# A nanobody against a Rhizobium DprA winged helix domain

This site asks a binder to cover nonpolar surface without stranding the polar groups mixed into it. The target is a DprA winged helix domain-containing protein from Rhizobium, and the sequence may be just one domain of it. Its helices present leucine, isoleucine and valine among acids and amides, next to a short strand and a loop with proline and glycine. All structures and outcomes here are computed, not measured in an assay.

Target sequence: MNRYDQTKVALLKLLPEPEGTLDLYAIGEPLVAQGFSQDEITNVLLSLEAQKVIELLPGNCLRVTKRLPEG

Starting nanobody: QVQLVESGGGLVQPGGRLRLSCAASGFTFRLSKMQWYRQSPGTERELVAAIDGVDSSTDYGDSVKGRFTISRDNAKTTVYLEMNSLKPEDTATYYCSATVLHWQYWGRGTQVTVSS

Numbering is sequential along each chain and follows no antibody scheme. In the starting model, the binder's CDR1 lies against a target helix, CDR2 meets the strand and loop, and CDR3 reaches across the helical face. Every change is made in the binder, and each mutant is built on and compared with the baseline, the best design so far.

1. L31S/D55W. The binder's Leu31, in CDR1, rests against the target's Thr42, Leu46 and Leu56, while Asp55, in CDR2, lies on the target's Pro58. All told, this mutant is predicted to bind much more weakly. It has no reliable pose. Serine may leave the leucine patch uncovered, or tryptophan may crowd the loop, but the two effects cannot be separated.

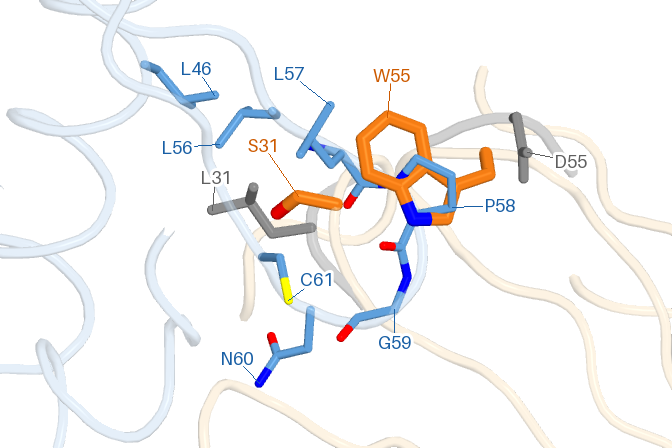
L31S/D55W laid onto the baseline pose near the target's Leu46, Leu56 and Pro58, with old side chains in gray, new ones in orange and target residues in blue. Throughout, dashed lines are the polar contacts of just the one model drawn; the discussion ignores those that don't recur across predictions.

2. R30I/D52S. The binder's Arg30, in CDR1, forms a salt bridge with the target's Glu49. Asp52, in CDR2, touches the target's Pro58 and hydrogen-bonds to the Gly59 backbone. The predicted consequence for complex formation is a loss. The model cannot place this mutant with confidence. Isoleucine cannot pair with an acid and serine has less reach than aspartate, so either polar link may be what is missed.

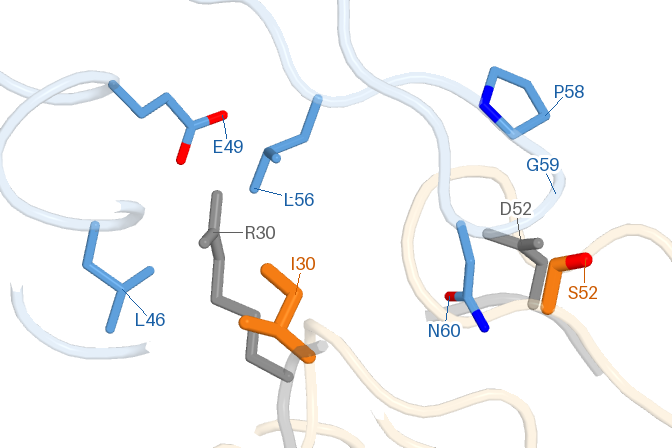
R30I/D52S with the target's Glu49, Pro58 and Gly59.

3. D52I/V54W/Y105L. Besides Asp52 and its backbone bond, this alters the binder's Val54, which sits on the target's Leu56, Leu57 and Pro58, and Tyr105 in CDR3, which hydrogen-bonds to the target's Gln38. The combination seems to diminish predicted affinity. No dependable pose emerges. Two hydrogen-bonding side chains disappear and a large ring enters a spot that valine fits, and any of these could be responsible.

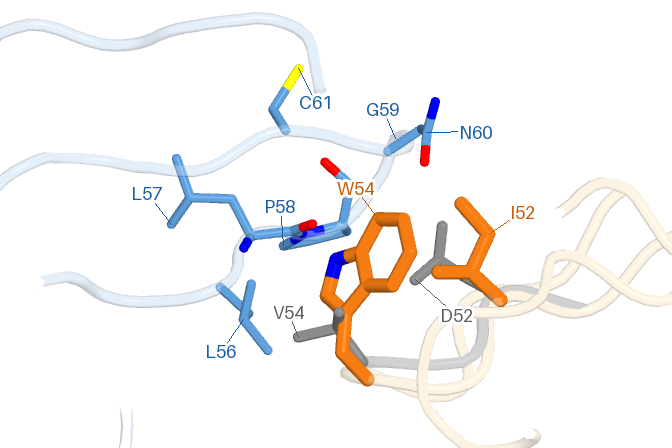
D52I and V54W laid onto the baseline pose beside the target's Leu56, Leu57, Pro58 and Gly59.

4. W103E. The binder's Trp103, in CDR3, leans on the target's Val32. Versus the baseline, W103E is predicted to bind far better, and it becomes the new baseline. Glu103 only grazes the target's Val32 and Gln38, so its contacts do not explain the gain. One possibility is that the indole hinders the seating of CDR3, whereas a flexible, charged side chain can turn toward water.

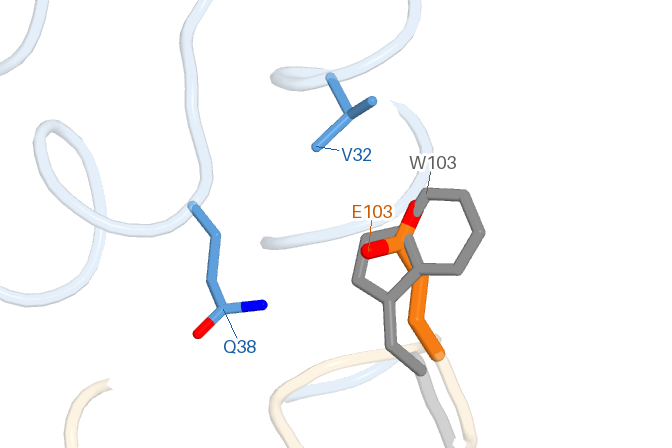
W103E with the target's Val32 and Gln38.

5. L31I/K33I/S56G. The binder's Leu31 covers the target's Thr42, Leu46 and Leu56. Neither Lys33 in CDR1 nor Ser56 in CDR2 has a steady contact. Overall, the mutant is expected to bind more strongly, and all three changes are carried forward. Ile31 touches only the target's Thr42 in this model, Ile33 now meets its Gly59 and Asn60, and the binder's Gly56 stays clear. Nonpolar cover for the target's loop is a plausible benefit, although no change is tested alone.

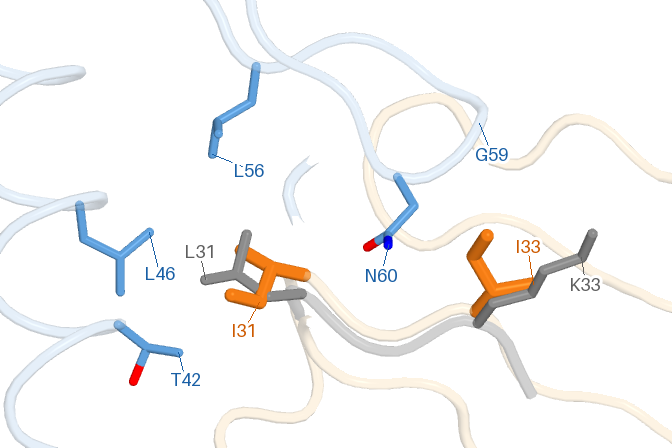
L31I and K33I with the target's Thr42, Leu46, Leu56, Gly59 and Asn60.

6. D55I/V100S/H102Y. The binder's Asp55 touches the target's Pro58, and Val100, in CDR3, touches its Gln38. His102, also in CDR3, lies along the target's Tyr25, Gly28, Glu29 and Val32 and hydrogen-bonds to the Glu29 backbone. For complex formation, the computed result is a large loss. The binder's position is uncertain. Tyrosine may be too long to reproduce the histidine's fit against the helix, though the other changes could matter as much.

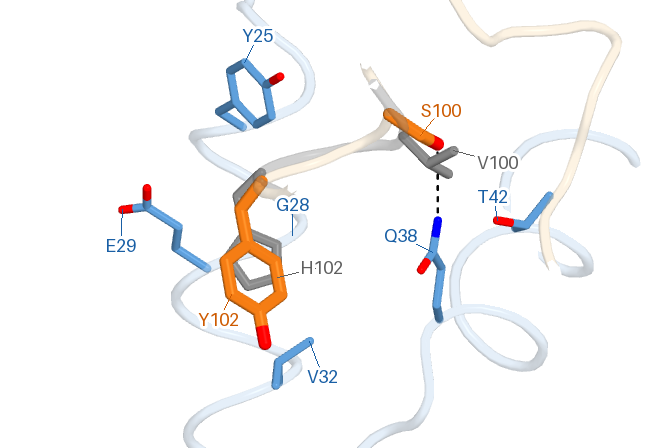
V100S and H102Y with the target's Tyr25, Gly28, Glu29, Val32 and Gln38.

7. R30K/V54D/L101F. The binder's Arg30 pairs with the target's Glu49, and Val54 covers the end of the strand. Leu101, in CDR3, nestles among the target's Gly28, Gln38, Ile41 and Thr42, with its backbone bonded to Asn60. These changes appear to cut predicted affinity sharply. There is no trustworthy pose to inspect. Lysine keeps the positive charge, but aspartate brings a charge to a nonpolar patch, and phenylalanine may overfill the space between the helices.

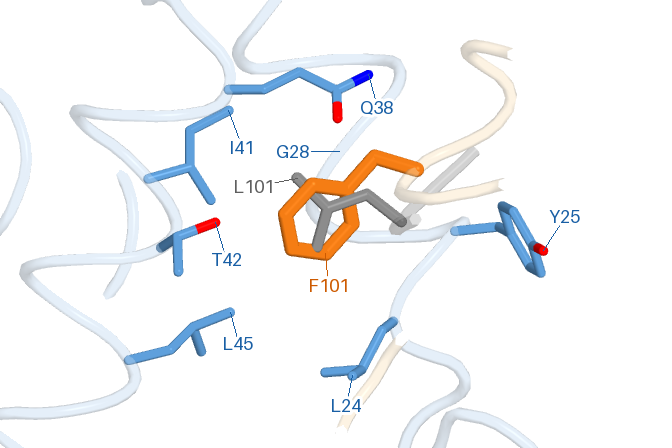
L101F among the target's Leu24, Gly28, Gln38, Ile41 and Thr42.

8. T28H/V54I. The binder's Thr28, in CDR1, touches and hydrogen-bonds to the target's Thr42, and Val54 sits on the target's Leu56, Leu57 and Pro58. Against the baseline, the mutant is modelled to bind better, and it takes over as baseline. His28 lies on the target's Thr42 and Leu46 and hydrogen-bonds to Asn43, while Ile54 keeps the valine's partners. Wider coverage of the helix or a fuller fit on the strand could account for the gain. It comes even though the binder's Val100 and Tyr105 give up their packing and hydrogen bond, respectively, with the target's Gln38.

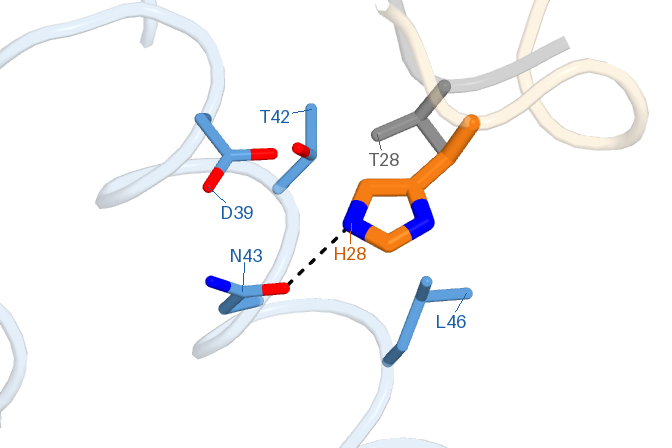
T28H with the target's Thr42, Asn43 and Leu46.

9. I33P/I54T/S57D. The binder's Ile33 touches the target's Gly59, Ile54 spans its Leu56 through Pro58, and the binder's Ser57, in CDR2, has no lasting contact. Taken together, the changes are predicted to weaken binding greatly. Pro33 meets the target's Asn60 instead, Thr54 no longer reaches Pro58, and Asp57 remains off the target. The binder's Ile31, which in this baseline reaches the target's Leu24, Thr42, Leu45 and Leu56, loses Leu24 and Leu45. His28 gains a hydrogen bond to the target's Thr42 and Val100 returns to Gln38, but these apparently cannot offset the thinner nonpolar cover.

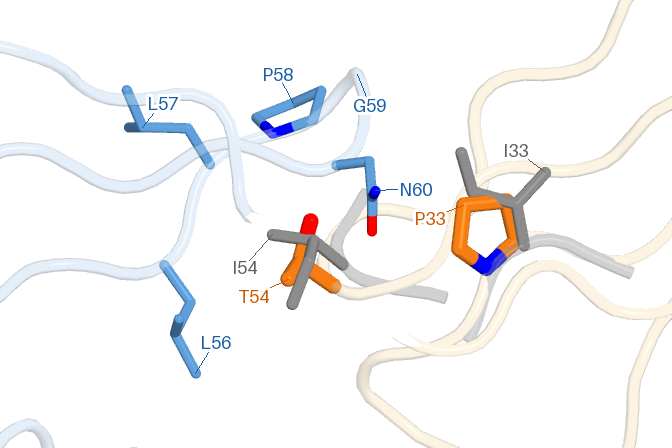
I33P and I54T with the target's strand and loop from Leu56 to Asn60.

10. H28T/I31F/D55L. The binder's His28 engages the target's Thr42, Asn43 and Leu46, Ile31 occupies the leucine patch, and Asp55 lies on the target's Pro58. The predicted effect on the complex is a heavy loss. Thr28 falls back to the target's Thr42 alone, Phe31 adds Leu46 to the isoleucine's partners, and Leu55 stays on Pro58. The binder's Val100 and Glu103 engage the target's Gln38, but Asp52 loses its bond to the Gly59 backbone. That loss and the missing Asn43 bond may outweigh the extra nonpolar contact.

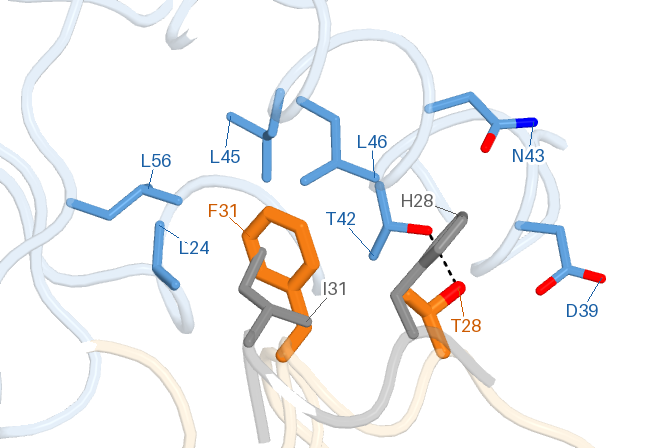
H28T and I31F with the target's Leu24, Thr42, Asn43, Leu45, Leu46 and Leu56.

11. H102S. The binder's His102 lies along the target's Tyr25, Gly28, Glu29 and Val32 and bonds to the Glu29 backbone. H102S seems to lower predicted affinity. Serine keeps that bond and adds one to the target's Gln38, but falls short of Val32. The binder's Leu101 also comes away from the target's Gly28, and Ile31 from Leu45 and Leu56. The imidazole's size and shape probably help seat the binder, which is also consistent with the tyrosine mutant.

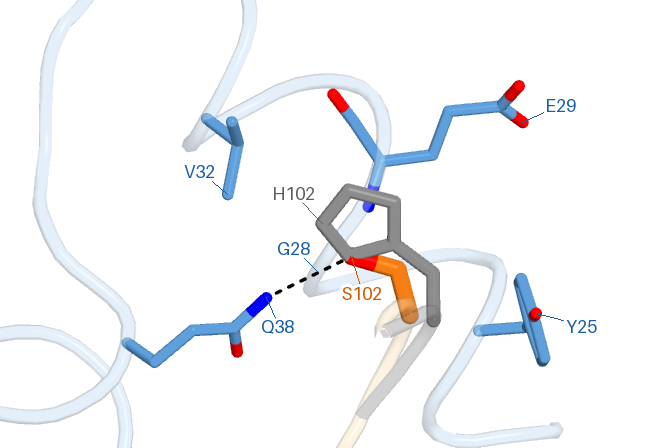
H102S with the target's Tyr25, Gly28, Glu29, Val32 and Gln38.

12. V100N. In the baseline, the binder's Val100 only brushes the target's Gln38 and Thr42. On balance, the V100N mutant is expected to bind far more weakly. Asn100 makes a backbone hydrogen bond to the target's Gln38, while the binder's Ile31 loses Leu24, Thr42 and Leu45. Valine may matter less as a contact than as a branched, nonpolar support for the loop arrangement.

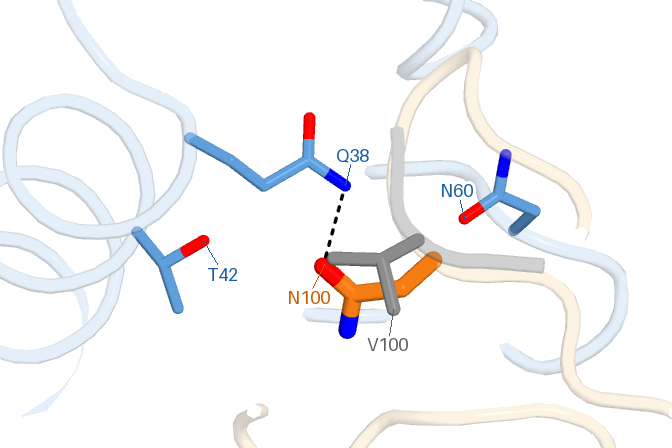
V100N with the target's Gln38, Thr42 and Asn60.

13. V100R. The same valine, at the fringe of the target's Gln38 and Thr42, becomes a long cation. The computed consequence for binding is a large loss. Arg100 lies against the target's Gln38, bonds to it through the backbone and forms a salt bridge with Asp39. The binder's Glu103 also bonds to Gln38. Yet Ile31 pulls away from the target's Leu24, Leu45 and Leu56. As with asparagine, new polar links at the edge seem to come at the expense of nonpolar packing.

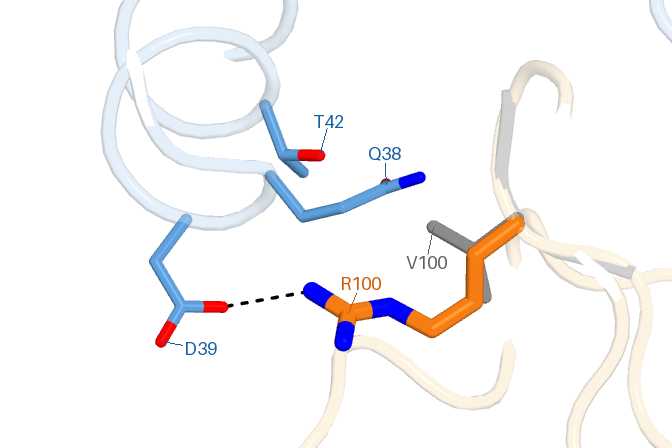
V100R with the target's Gln38, Asp39 and Thr42.

14. H28R/R30I/I33V. In CDR1, the binder's His28 engages the target's Thr42, Asn43 and Leu46, Arg30 pairs with Glu49, and Ile33 touches Gly59. This set appears to reduce predicted affinity substantially. Arg28 keeps the histidine's partners, but Ile30 merely skims the target's Leu46 and Val33 has no steady contact. The lost salt bridge and the uncovered loop are the likelier causes, though neither is isolated.

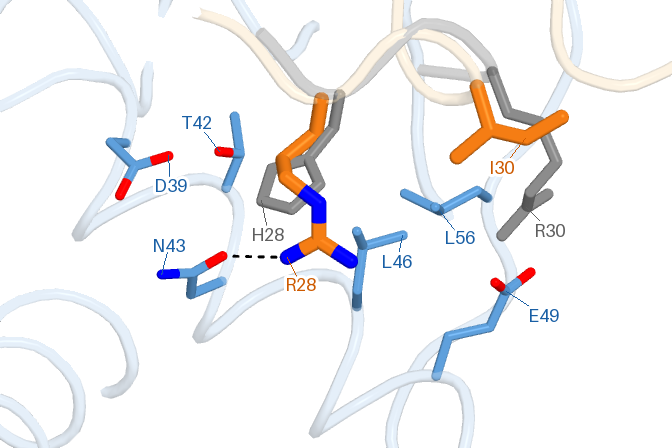
H28R and R30I with the target's Thr42, Asn43, Leu46 and Glu49.

15. H28S/D52M/I54Y. The binder's His28 bonds to the target's Asn43, Asp52 bonds to its Gly59 backbone, and Ile54 covers its Leu56 through Pro58. Relative to the baseline, the mutant is predicted to bind far worse. The model settles on no convincing pose. Serine offers less helix coverage, methionine is a poor substitute for a carboxylate in a hydrogen bond, and tyrosine may be too bulky for the strand.

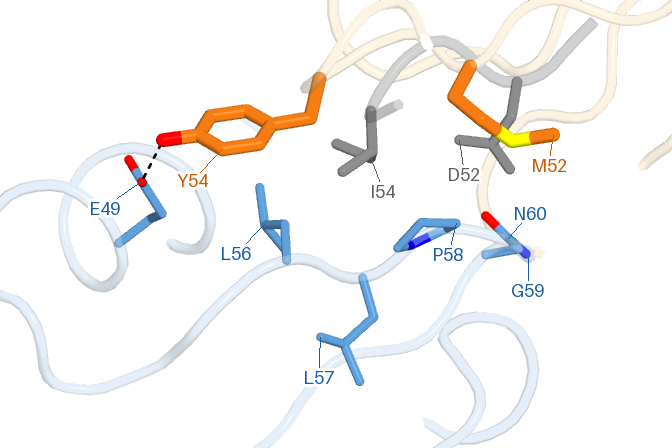
D52M and I54Y with the target's Leu56, Leu57, Pro58 and Gly59.

16. I54Y/L101K/H102Y. The binder's Ile54 rests on the target's strand, Leu101 sits among its Gly28, Gln38, Ile41 and Thr42, and His102 follows the helix from Tyr25 to Val32. All told, predicted binding is much weaker. The pose is unreliable. Lysine would bring a charge into a largely nonpolar recess, and both tyrosines have appeared in other losing combinations, so no single change can be blamed.

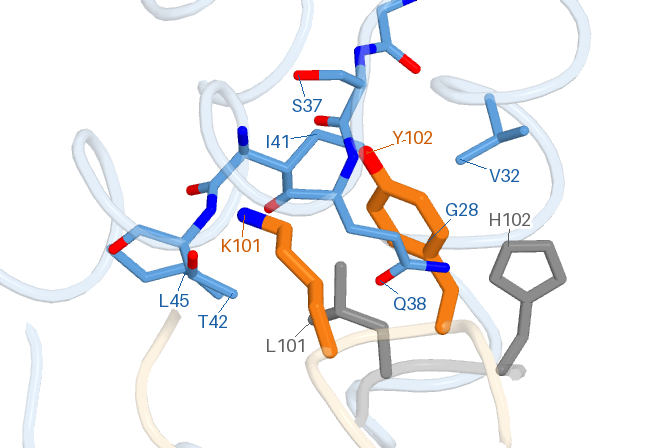
L101K and H102Y laid onto the baseline pose near the target's Gly28, Val32, Gln38, Ile41 and Thr42.

The best design is mutant 8, which carries T28H/L31I/K33I/V54I/S56G/W103E. It has a confidently modelled interface and is predicted to bind far better than the starting nanobody.

Final nanobody: QVQLVESGGGLVQPGGRLRLSCAASGFHFRISIMQWYRQSPGTERELVAAIDGIDGSTDYGDSVKGRFTISRDNAKTTVYLEMNSLKPEDTATYYCSATVLHEQYWGRGTQVTVSS

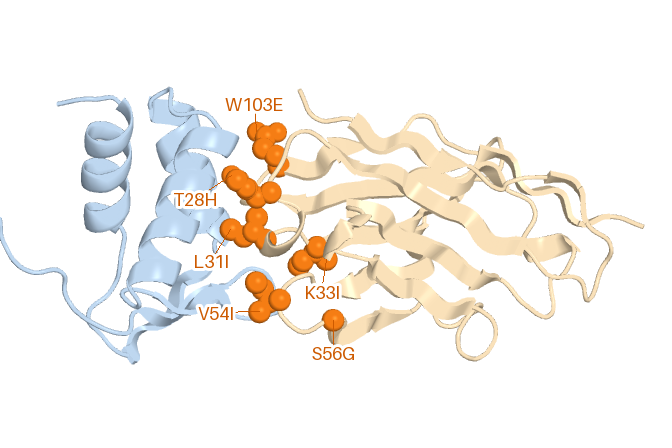
The whole final complex, with the target in pale blue, the binder in pale orange and the side chains that differ from the start as orange spheres.

## What this target wants

The predictions favor medium-sized aliphatic side chains over the target's nonpolar surface. The binder's Ile31 covers the target's Leu24, Thr42, Leu45 and Leu56, Ile54 covers Leu56 through Pro58, Ile33 meets Gly59, and Leu101 sits between the helices by Gly28 and Ile41.

They also favor particular polar partners around that packing. These are the binder's His28 for the target's Asn43, Arg30 for Glu49, Asp52 for the Gly59 backbone, and His102 for the Glu29 backbone and the helix around it. The binder's Asp55 stays beside the target's Pro58. Single changes support histidine over serine at binder position 102, valine over asparagine or arginine at 100, and glutamate over tryptophan at 103. The other preferences are inferred from combined changes and are less certain.

The predictions argue against large aromatic replacements at binder positions 31, 54, 101 and 102, and against polar ones at 31, 54 and 101, again on the evidence of combinations. They also discourage chasing the target's Gln38 and Asp39: every mutant that adds a hydrogen bond or salt bridge there is predicted to bind worse, often as the binder's Ile31 slips off the leucine patch.